# Editing a nanobody against a mycobacterial enoyl-CoA hydratase/isomerase

A lysine in a surface loop marks this site on the target, an enoyl-CoA hydratase/isomerase family protein from Mycobacterium sp. The binder is a 122-residue nanobody. All structures and outcomes here come from prediction, and no binding has been measured.

Target sequence: MNSAEPKVRFTRDGPLGTVTLASPPLNLIGQQLISDLLAALGQVEAAEGLRALVLRGEGKVFSAGADVALFAGMTAHQLRPLIGSFLDLGHRIERLPYPTLAAVHGTCMAGGFELALFCDLIWAAEGTMLGLPETRLGIVPLAGGIERIATRAGLSRAREVALGAELHTAEEFAAWGVIARVLAADELHSAAVEFASRLAAGPTRAFAVVKELTRAYTAGGVAGADALLADAAVGLFDTEDARGGISSFLTSGPGHATFAGR

Starting nanobody: QVQLVETGGGLVQAGGSLRLSCAASGNGFNVIEWGWYRQAPGKQRELVAAIDTLGKTNYADSVQGRFTISRDNAKNAVYLQMNSLTPEDTAVYFCNAEVVDWRDFPKLYDYWGQGTQVTVSS

Modelled complex:
Amino acid sequence: MNSAEPKVRFTRDGPLGTVTLASPPLNLIGQQLISDLLAALGQVEAAEGLRALVLRGEGKVFSAGADVALFAGMTAHQLRPLIGSFLDLGHRIERLPYPTLAAVHGTCMAGGFELALFCDLIWAAEGTMLGLPETRLGIVPLAGGIERIATRAGLSRAREVALGAELHTAEEFAAWGVIARVLAADELHSAAVEFASRLAAGPTRAFAVVKELTRAYTAGGVAGADALLADAAVGLFDTEDARGGISSFLTSGPGHATFAGR
Amino acid sequence: QVQLVETGGGLVQAGGSLRLSCAASGNGFNVIEWGWYRQAPGKQRELVAAIDTLGKTNYADSVQGRFTISRDNAKNAVYLQMNSLTPEDTAVYFCNAEVVDWRDFPKLYDYWGQGTQVTVSS
């Protein structure tokens, strides 16, 4: 059978990139989807002029997680590099020098949730169910989902999600600080594109510093973030956007700056 | 285990309206698409309306503009508002739920209700 259709697509509209999971019916993360995701990420990293990225799923769900067949028969020797590759993929997404938004709907669980957790922000359609049920198989989330929930919602919630192995509503995860917004189901994707387009028109270099400082905070607390603040912030004052933004404010007041991402 | 319970069928005169309801009971599942199907005597079961997790709807041509499907995720329920009914709408109406069950492996399942009779008299 012809299987040439990719299971992950990269598309763009000017400075806005979109990565779409497209492996119906559940967007399961098997070997081909992983391969296509790596290829799409390579295209994202090589694309000139991207200033924001949206991650979404095509079809009825965002992703129901890993194809369990992926792990069948694997030894520890084979699993270690596989886990390393999942984390490397996540670090590459997290280190993109512009904002990333996961727009999730339907079901977002296990490896699918972990993929969304690599993005800066997660927005969800109402009615979406999310969770990390891997302990039901006697294993754990293999792409760092537990710690990414803990950094957002605290240790107690991360343990409840992982140990309890149940799915929870998007509204609960929003109340816990994991999901930034819950939207009407028929508005999710258009609202995500509208917001990401505004970020793509913003001061990209400043946004990258925001991401750098928040990563440093996660790794070393306030002291860790402060330790790099001066170098990161001073460099911004040499950017076209910072100079233009300050000049615009001084001459025209707030709200009139335009940004080139440089 | 998912169970679907339909209500709201009955006898109605042509031009009238009915509202069908279906609720899913049980836990450990997530409904990703609801459907209403119907089957008239001697005919094959046909799709009437469907609604997915994004609120995207699909209607049979014969009911477009007269029927409206909606879902209530908090109540785990789906509804079919049927207006301008004609005798050709007479059938048993079945609720369908396409679900993801995460308690074993992530897998897609279809569940069906027992059906509710709708009879439209001329």

Numbering is sequential along each chain and follows no antibody scheme. At the start, the target's Lys60 forms salt bridges with the binder's Glu33 and Glu98. Each variant is built on and compared with the baseline, the best design so far.

## 1. Lysine 107 to tryptophan

After this edit, the binder is predicted to match the baseline in affinity. Either side chain at this CDR3 position only grazes the target's Leu26, so the large ring finds little to bury. Lys107 stays.

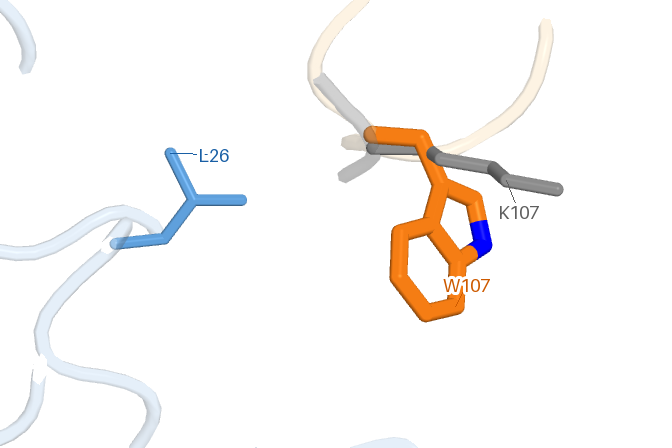
Lysine 107 to tryptophan beside the target's Leu26, with the old side chain gray, the new one orange and target residues blue. In every panel, a dashed line is a polar contact in that particular model; a bond that most other predictions lack is treated as absent in the text.

## 2. Glutamate 33 to tyrosine

For this variant, predicted binding deteriorates. In CDR1, Glu33 pairs its charge with the target's Lys60, whereas tyrosine merely lies against that lysine. The binder's Leu54 and Trp102 gain contacts, but these apparently cannot replace the salt bridge. Glu33 stays.

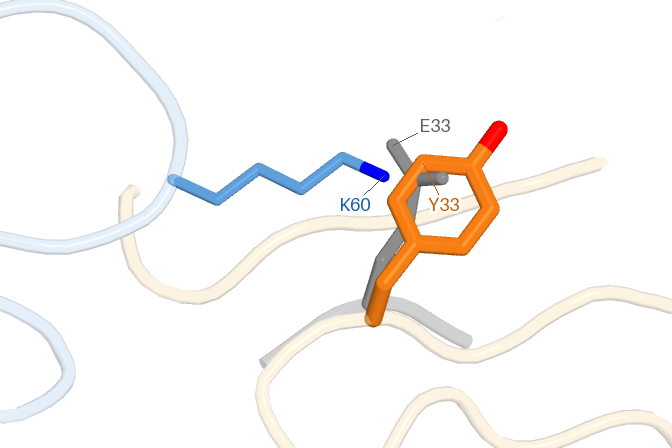
Glutamate 33 to tyrosine, with the target's Lys60.

## 3. Aspartate 104 to glutamate

This variant is predicted to bind the target better. In CDR3, Asp104 brushes the target's Leu137, while glutamate makes no lasting contact, so any benefit is probably indirect.

The binder's Trp102 gains a hydrogen bond to the target's Glu166 and contact with Met129. The binder's Ile32 reaches the target's Gly106, while its Phe105 leaves Val68. Glu104 enters the baseline.

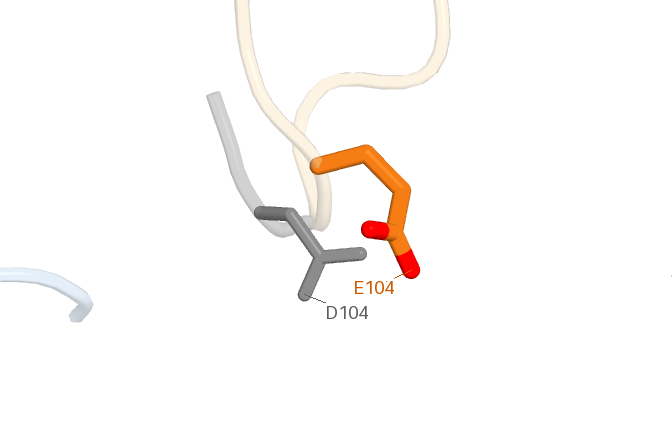
Aspartate 104 to glutamate, with no target residue near enough to draw.

## 4. Tryptophan 102 to arginine

Predicted affinity after this edit stands far below that of the baseline. The CDR3 tryptophan covers the target's Met109, Met129 and Leu167 and hydrogen-bonds to Glu166. Arginine forms a salt bridge with Glu166 and touches Leu167, bonding to its backbone, but abandons both methionines.

The binder's neighbouring Arg103 also loses its own bridge to Glu166. A charged chain seems a poor substitute for a broad ring on this largely hydrophobic patch. Trp102 stays.

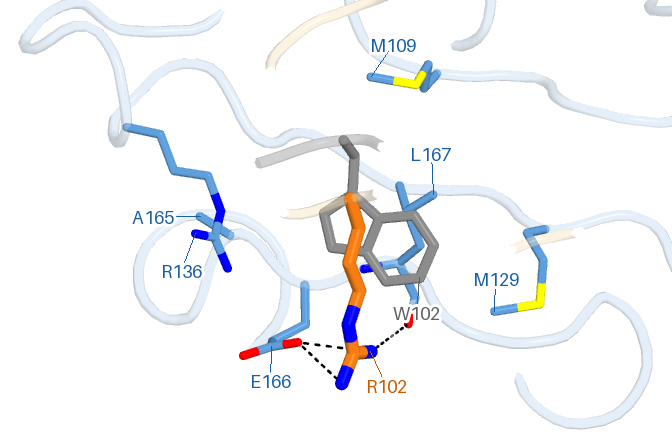
Tryptophan 102 to arginine, with the target's Met109, Met129, Glu166 and Leu167.

## 5. Glutamate 33 to histidine and arginine 103 to serine

Where these edits are made, predicted affinity slips. His33 loses hold of the target's Lys60. In CDR3, Arg103 bridges to the target's Glu166 and lies along the like-charged Arg136, whereas serine only skims Arg136.

The missing salt bridges are a plausible cause, but the blame cannot be divided between the edits. Neither is kept.

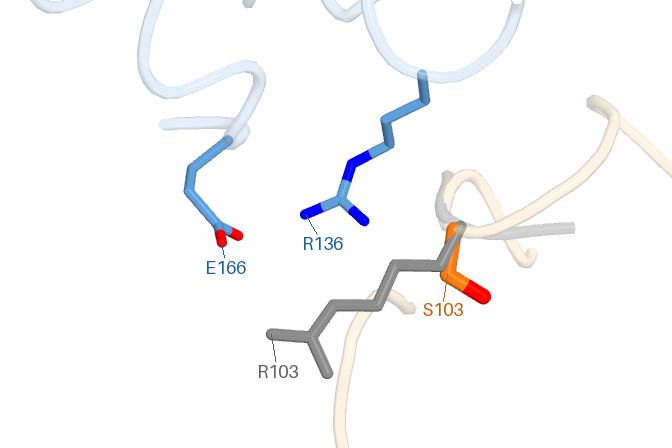
Arginine 103 to serine, with the target's Arg136 and Glu166.

## 6. Glycine 55 to alanine

After this edit, the binder is expected to gain affinity over the baseline. Gly55 in CDR2 lightly touches the target's Ala185, and alanine extends that touch to Asp186. The binder's Leu54 loses its backbone hydrogen bond to Asp186 in this model.

These contacts hardly explain the gain, though alanine may steady the loop by limiting backbone freedom. Ala55 is carried forward.

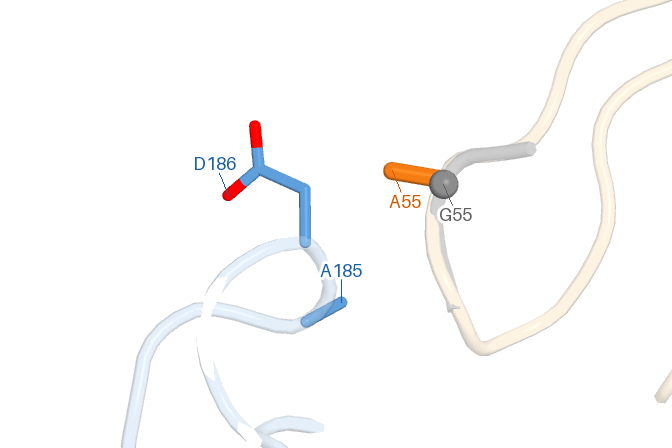
Glycine 55 to alanine, with the target's Ala185 and Asp186.

## 7. Tryptophan 102 to tyrosine and arginine 103 to aspartate

For this variant, predicted binding deteriorates sharply. Tyr102 keeps the target's Met109 and Leu167, bonds to the latter's backbone and reaches Pro133 and Arg136, but gives up Met129 and Glu166. Asp103 forms a salt bridge with Arg136 in place of the one to Glu166.

Neither position now engages Glu166, which may matter, although this variant cannot separate the edits. Both are dropped.

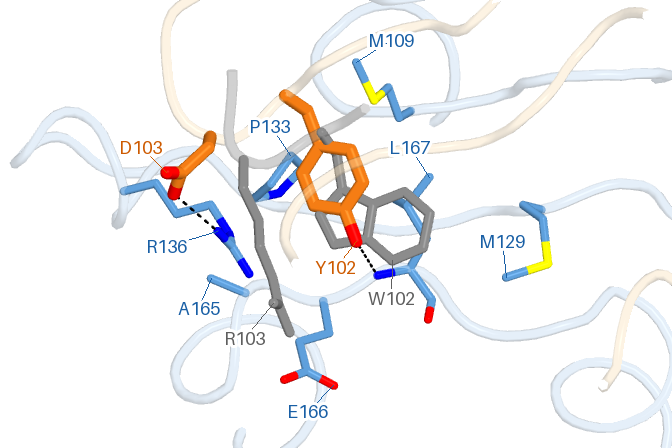
Tryptophan 102 to tyrosine and arginine 103 to aspartate, with the target's Met109, Met129, Arg136, Glu166 and Leu167.

## 8. Threonine 53 to tyrosine

This variant is predicted to bind the target far worse. Thr53 in CDR2 hydrogen-bonds to the backbone of the target's Lys60 and rests against Gly106. Tyrosine loses both and meets the target's His105, which the binder's Leu54 vacates.

Farther off, the binder's Trp102 loses Met129 and its bond to Glu166. The ring is probably too bulky here and disturbs the wider fit. Thr53 stays.

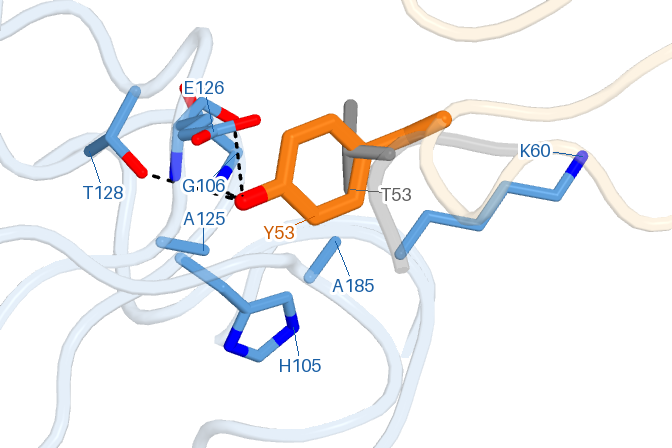
Threonine 53 to tyrosine, with the target's Lys60, His105 and Gly106.

## 9. Proline 106 to alanine

Predicted affinity after this edit stands level with that of the baseline. The CDR3 proline sits loosely by the target's Leu26, Leu28, Ala64 and Met109, and alanine keeps all but Leu28.

The binder's Trp102 loses Met129 and its bond to Glu166, while its Glu33, Ala55 and Phe105 gain contacts, perhaps in compensation. Pro106 stays.

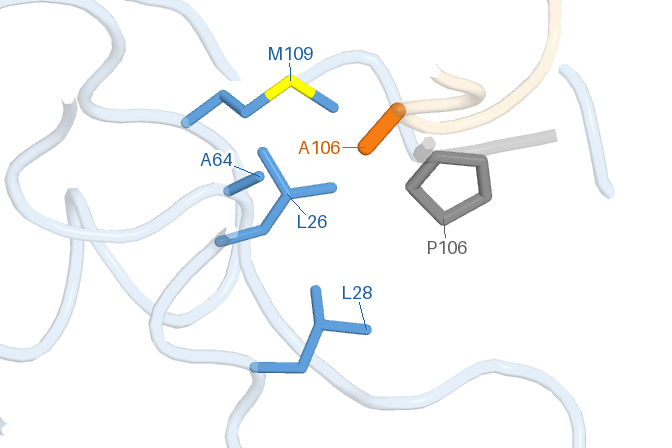
Proline 106 to alanine, with the target's Leu26, Leu28, Ala64 and Met109.

## 10. Arginine 103 to aspartate

Where this edit is made alone, predicted affinity falls. Aspartate turns a like-charge encounter with the target's Arg136 into a salt bridge, but forfeits the bridge to Glu166. The binder's Trp102 also fits less closely against Glu166.

Engaging Glu166 seems worth more than pairing with Arg136. The loss is smaller than in variant 7, suggesting that Tyr102 added to the damage there. Arg103 stays.

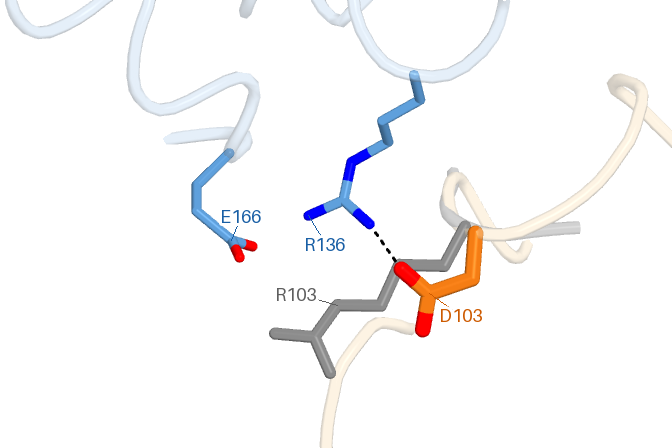
Arginine 103 to aspartate, with the target's Arg136 and Glu166.

## 11. Arginine 103 to tyrosine

After this edit, the binder is predicted to show about the same affinity as the baseline. Tyrosine lies against the target's Arg136 and Glu166, replacing the salt bridge to Glu166 with a hydrogen bond.

Positive charge thus appears optional if the side chain can still reach Glu166, which serine and aspartate do not. With no gain, Arg103 stays.

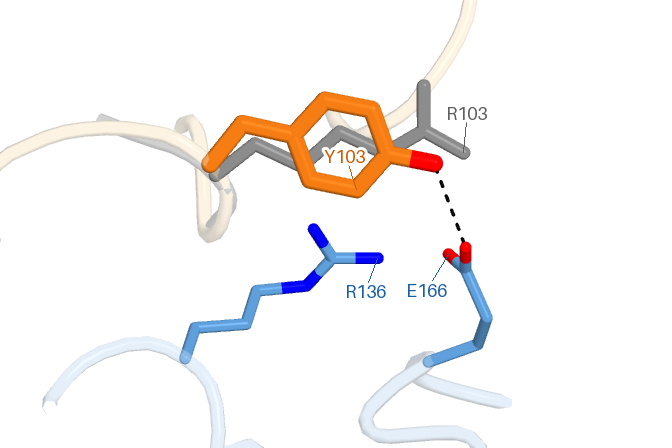
Arginine 103 to tyrosine, with the target's Arg136 and Glu166.

## 12. Threonine 53 to serine and aspartate 101 to leucine

For this variant, predicted binding improves. Ser53 keeps the hydrogen bond to the backbone of the target's Lys60 while shedding contact with Gly106. Position 101 in CDR3 has no persistent contact as either aspartate or leucine. The binder's Leu108 newly reaches Lys60.

A smaller side chain may ease CDR2 into place, or leucine may reshape CDR3, but neither edit is isolated. Both enter the baseline.

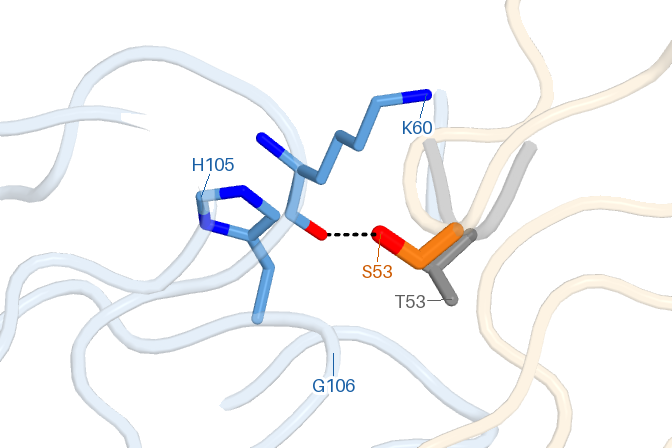
Threonine 53 to serine, with the target's Lys60, His105 and Gly106.

## 13. Asparagine 30 to tyrosine

This variant is expected to bind the target much worse. Asn30 in CDR1 hydrogen-bonds to the target's Thr107 and touches Met129. Tyrosine keeps Met129 and meets the target's Gly106, but loses the bond.

The binder's Ile32 loses Gly106, and its framework Asn73 loses a hydrogen bond to the target's Glu126. The ring probably crowds a spot suited to a compact polar group. Asn30 stays.

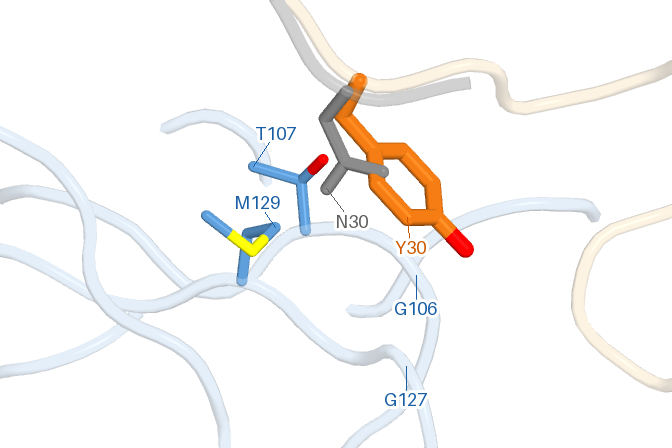
Asparagine 30 to tyrosine, with the target's Gly106, Thr107 and Met129.

## 14. Leucine 54 to proline

Predicted affinity after this edit stands below that of the baseline. Leu54 in CDR2 nestles against the target's His105 and His189, and its backbone bond to Asp186 is present again in the current baseline. Proline touches Lys60 and His105 but loses His189 and that bond.

Proline's shorter reach and missing backbone NH could both contribute. The binder's Leu108 also leaves Lys60. Leu54 stays.

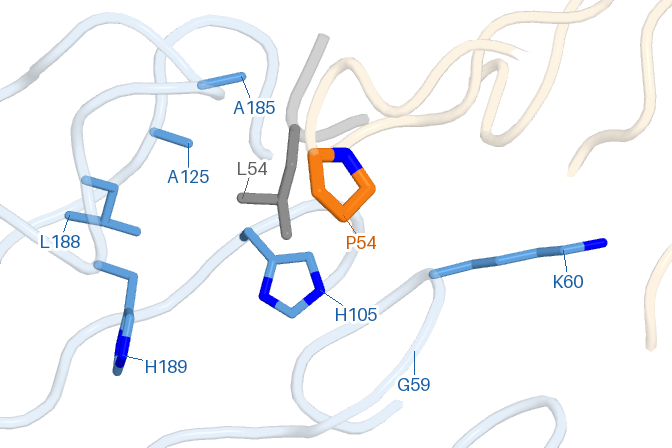
Leucine 54 to proline, with the target's Lys60, His105 and His189.

## 15. Isoleucine 32 to methionine and arginine 103 to tyrosine

Where these edits are made, predicted affinity drops. In CDR1, Met32 keeps isoleucine's contacts with the target's Lys60, Val61 and Gly106 and adds Thr107. Tyr103 now touches only Arg136, and the binder's Trp102 loses its bond to Glu166.

Tyr103 was tolerated alone, which casts suspicion on Met32, but that was on an earlier baseline and the combination may be responsible. Neither edit is kept.

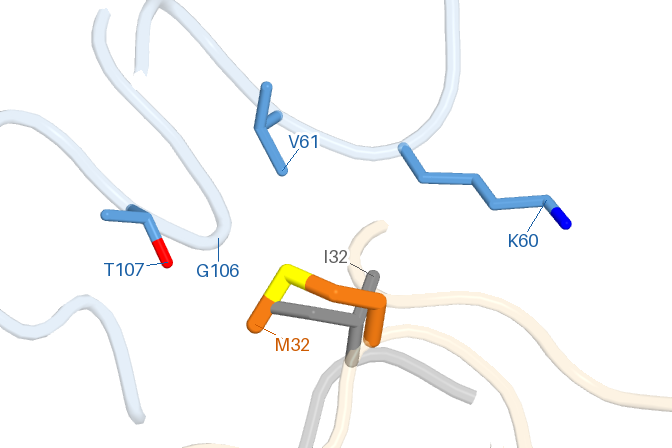
Isoleucine 32 to methionine, with the target's Lys60, Val61, Gly106 and Thr107.

## The resulting design

The best design is variant 12, carrying Ser53, Ala55, Leu101 and Glu104. It is predicted to bind far better than the starting nanobody, with a confidently modelled interface.

Final nanobody: QVQLVETGGGLVQAGGSLRLSCAASGNGFNVIEWGWYRQAPGKQRELVAAIDSLAKTNYADSVQGRFTISRDNAKNAVYLQMNSLTPEDTAVYFCNAEVVLWREFPKLYDYWGQGTQVTVSS

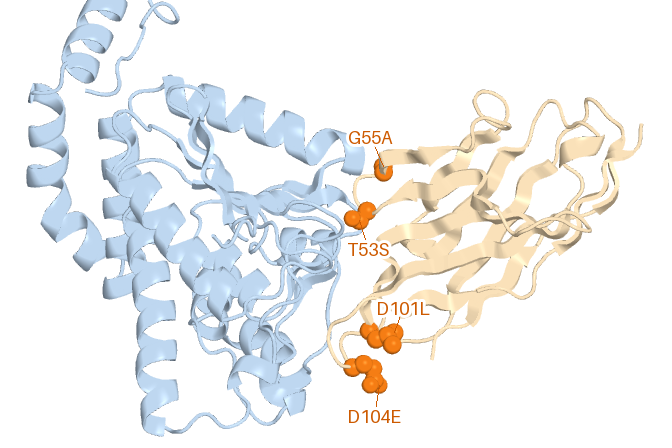
The final complex, with the target pale blue, the binder pale orange and side chains that differ from the start as orange spheres.

## What this target wants

Around the target's Lys60, the predictions favor acidic partners at binder positions 33 and 98, hydrophobic contact from Ile32 and Leu108, and a small hydroxyl side chain at 53 to bond with the lysine's backbone. Positions 98 and 108 are never edited, so their roles rest on contacts alone.

Near the target's Met129, Glu166 and Leu167, they favor tryptophan at 102 and a long side chain at 103 that bonds to Glu166, with arginine the more dependable choice. They also favor Asn30 bonding to the target's Thr107, and Leu54 against its His105 and His189. Ala55 and Glu104 appear to help despite little or no direct contact, while binder positions 106 and 107 tolerate the edits tried.

The predictions disfavor bulky rings at 30, 33 and 53, proline at 54, replacing Trp102, and giving up the target's Glu166 to pair with Arg136.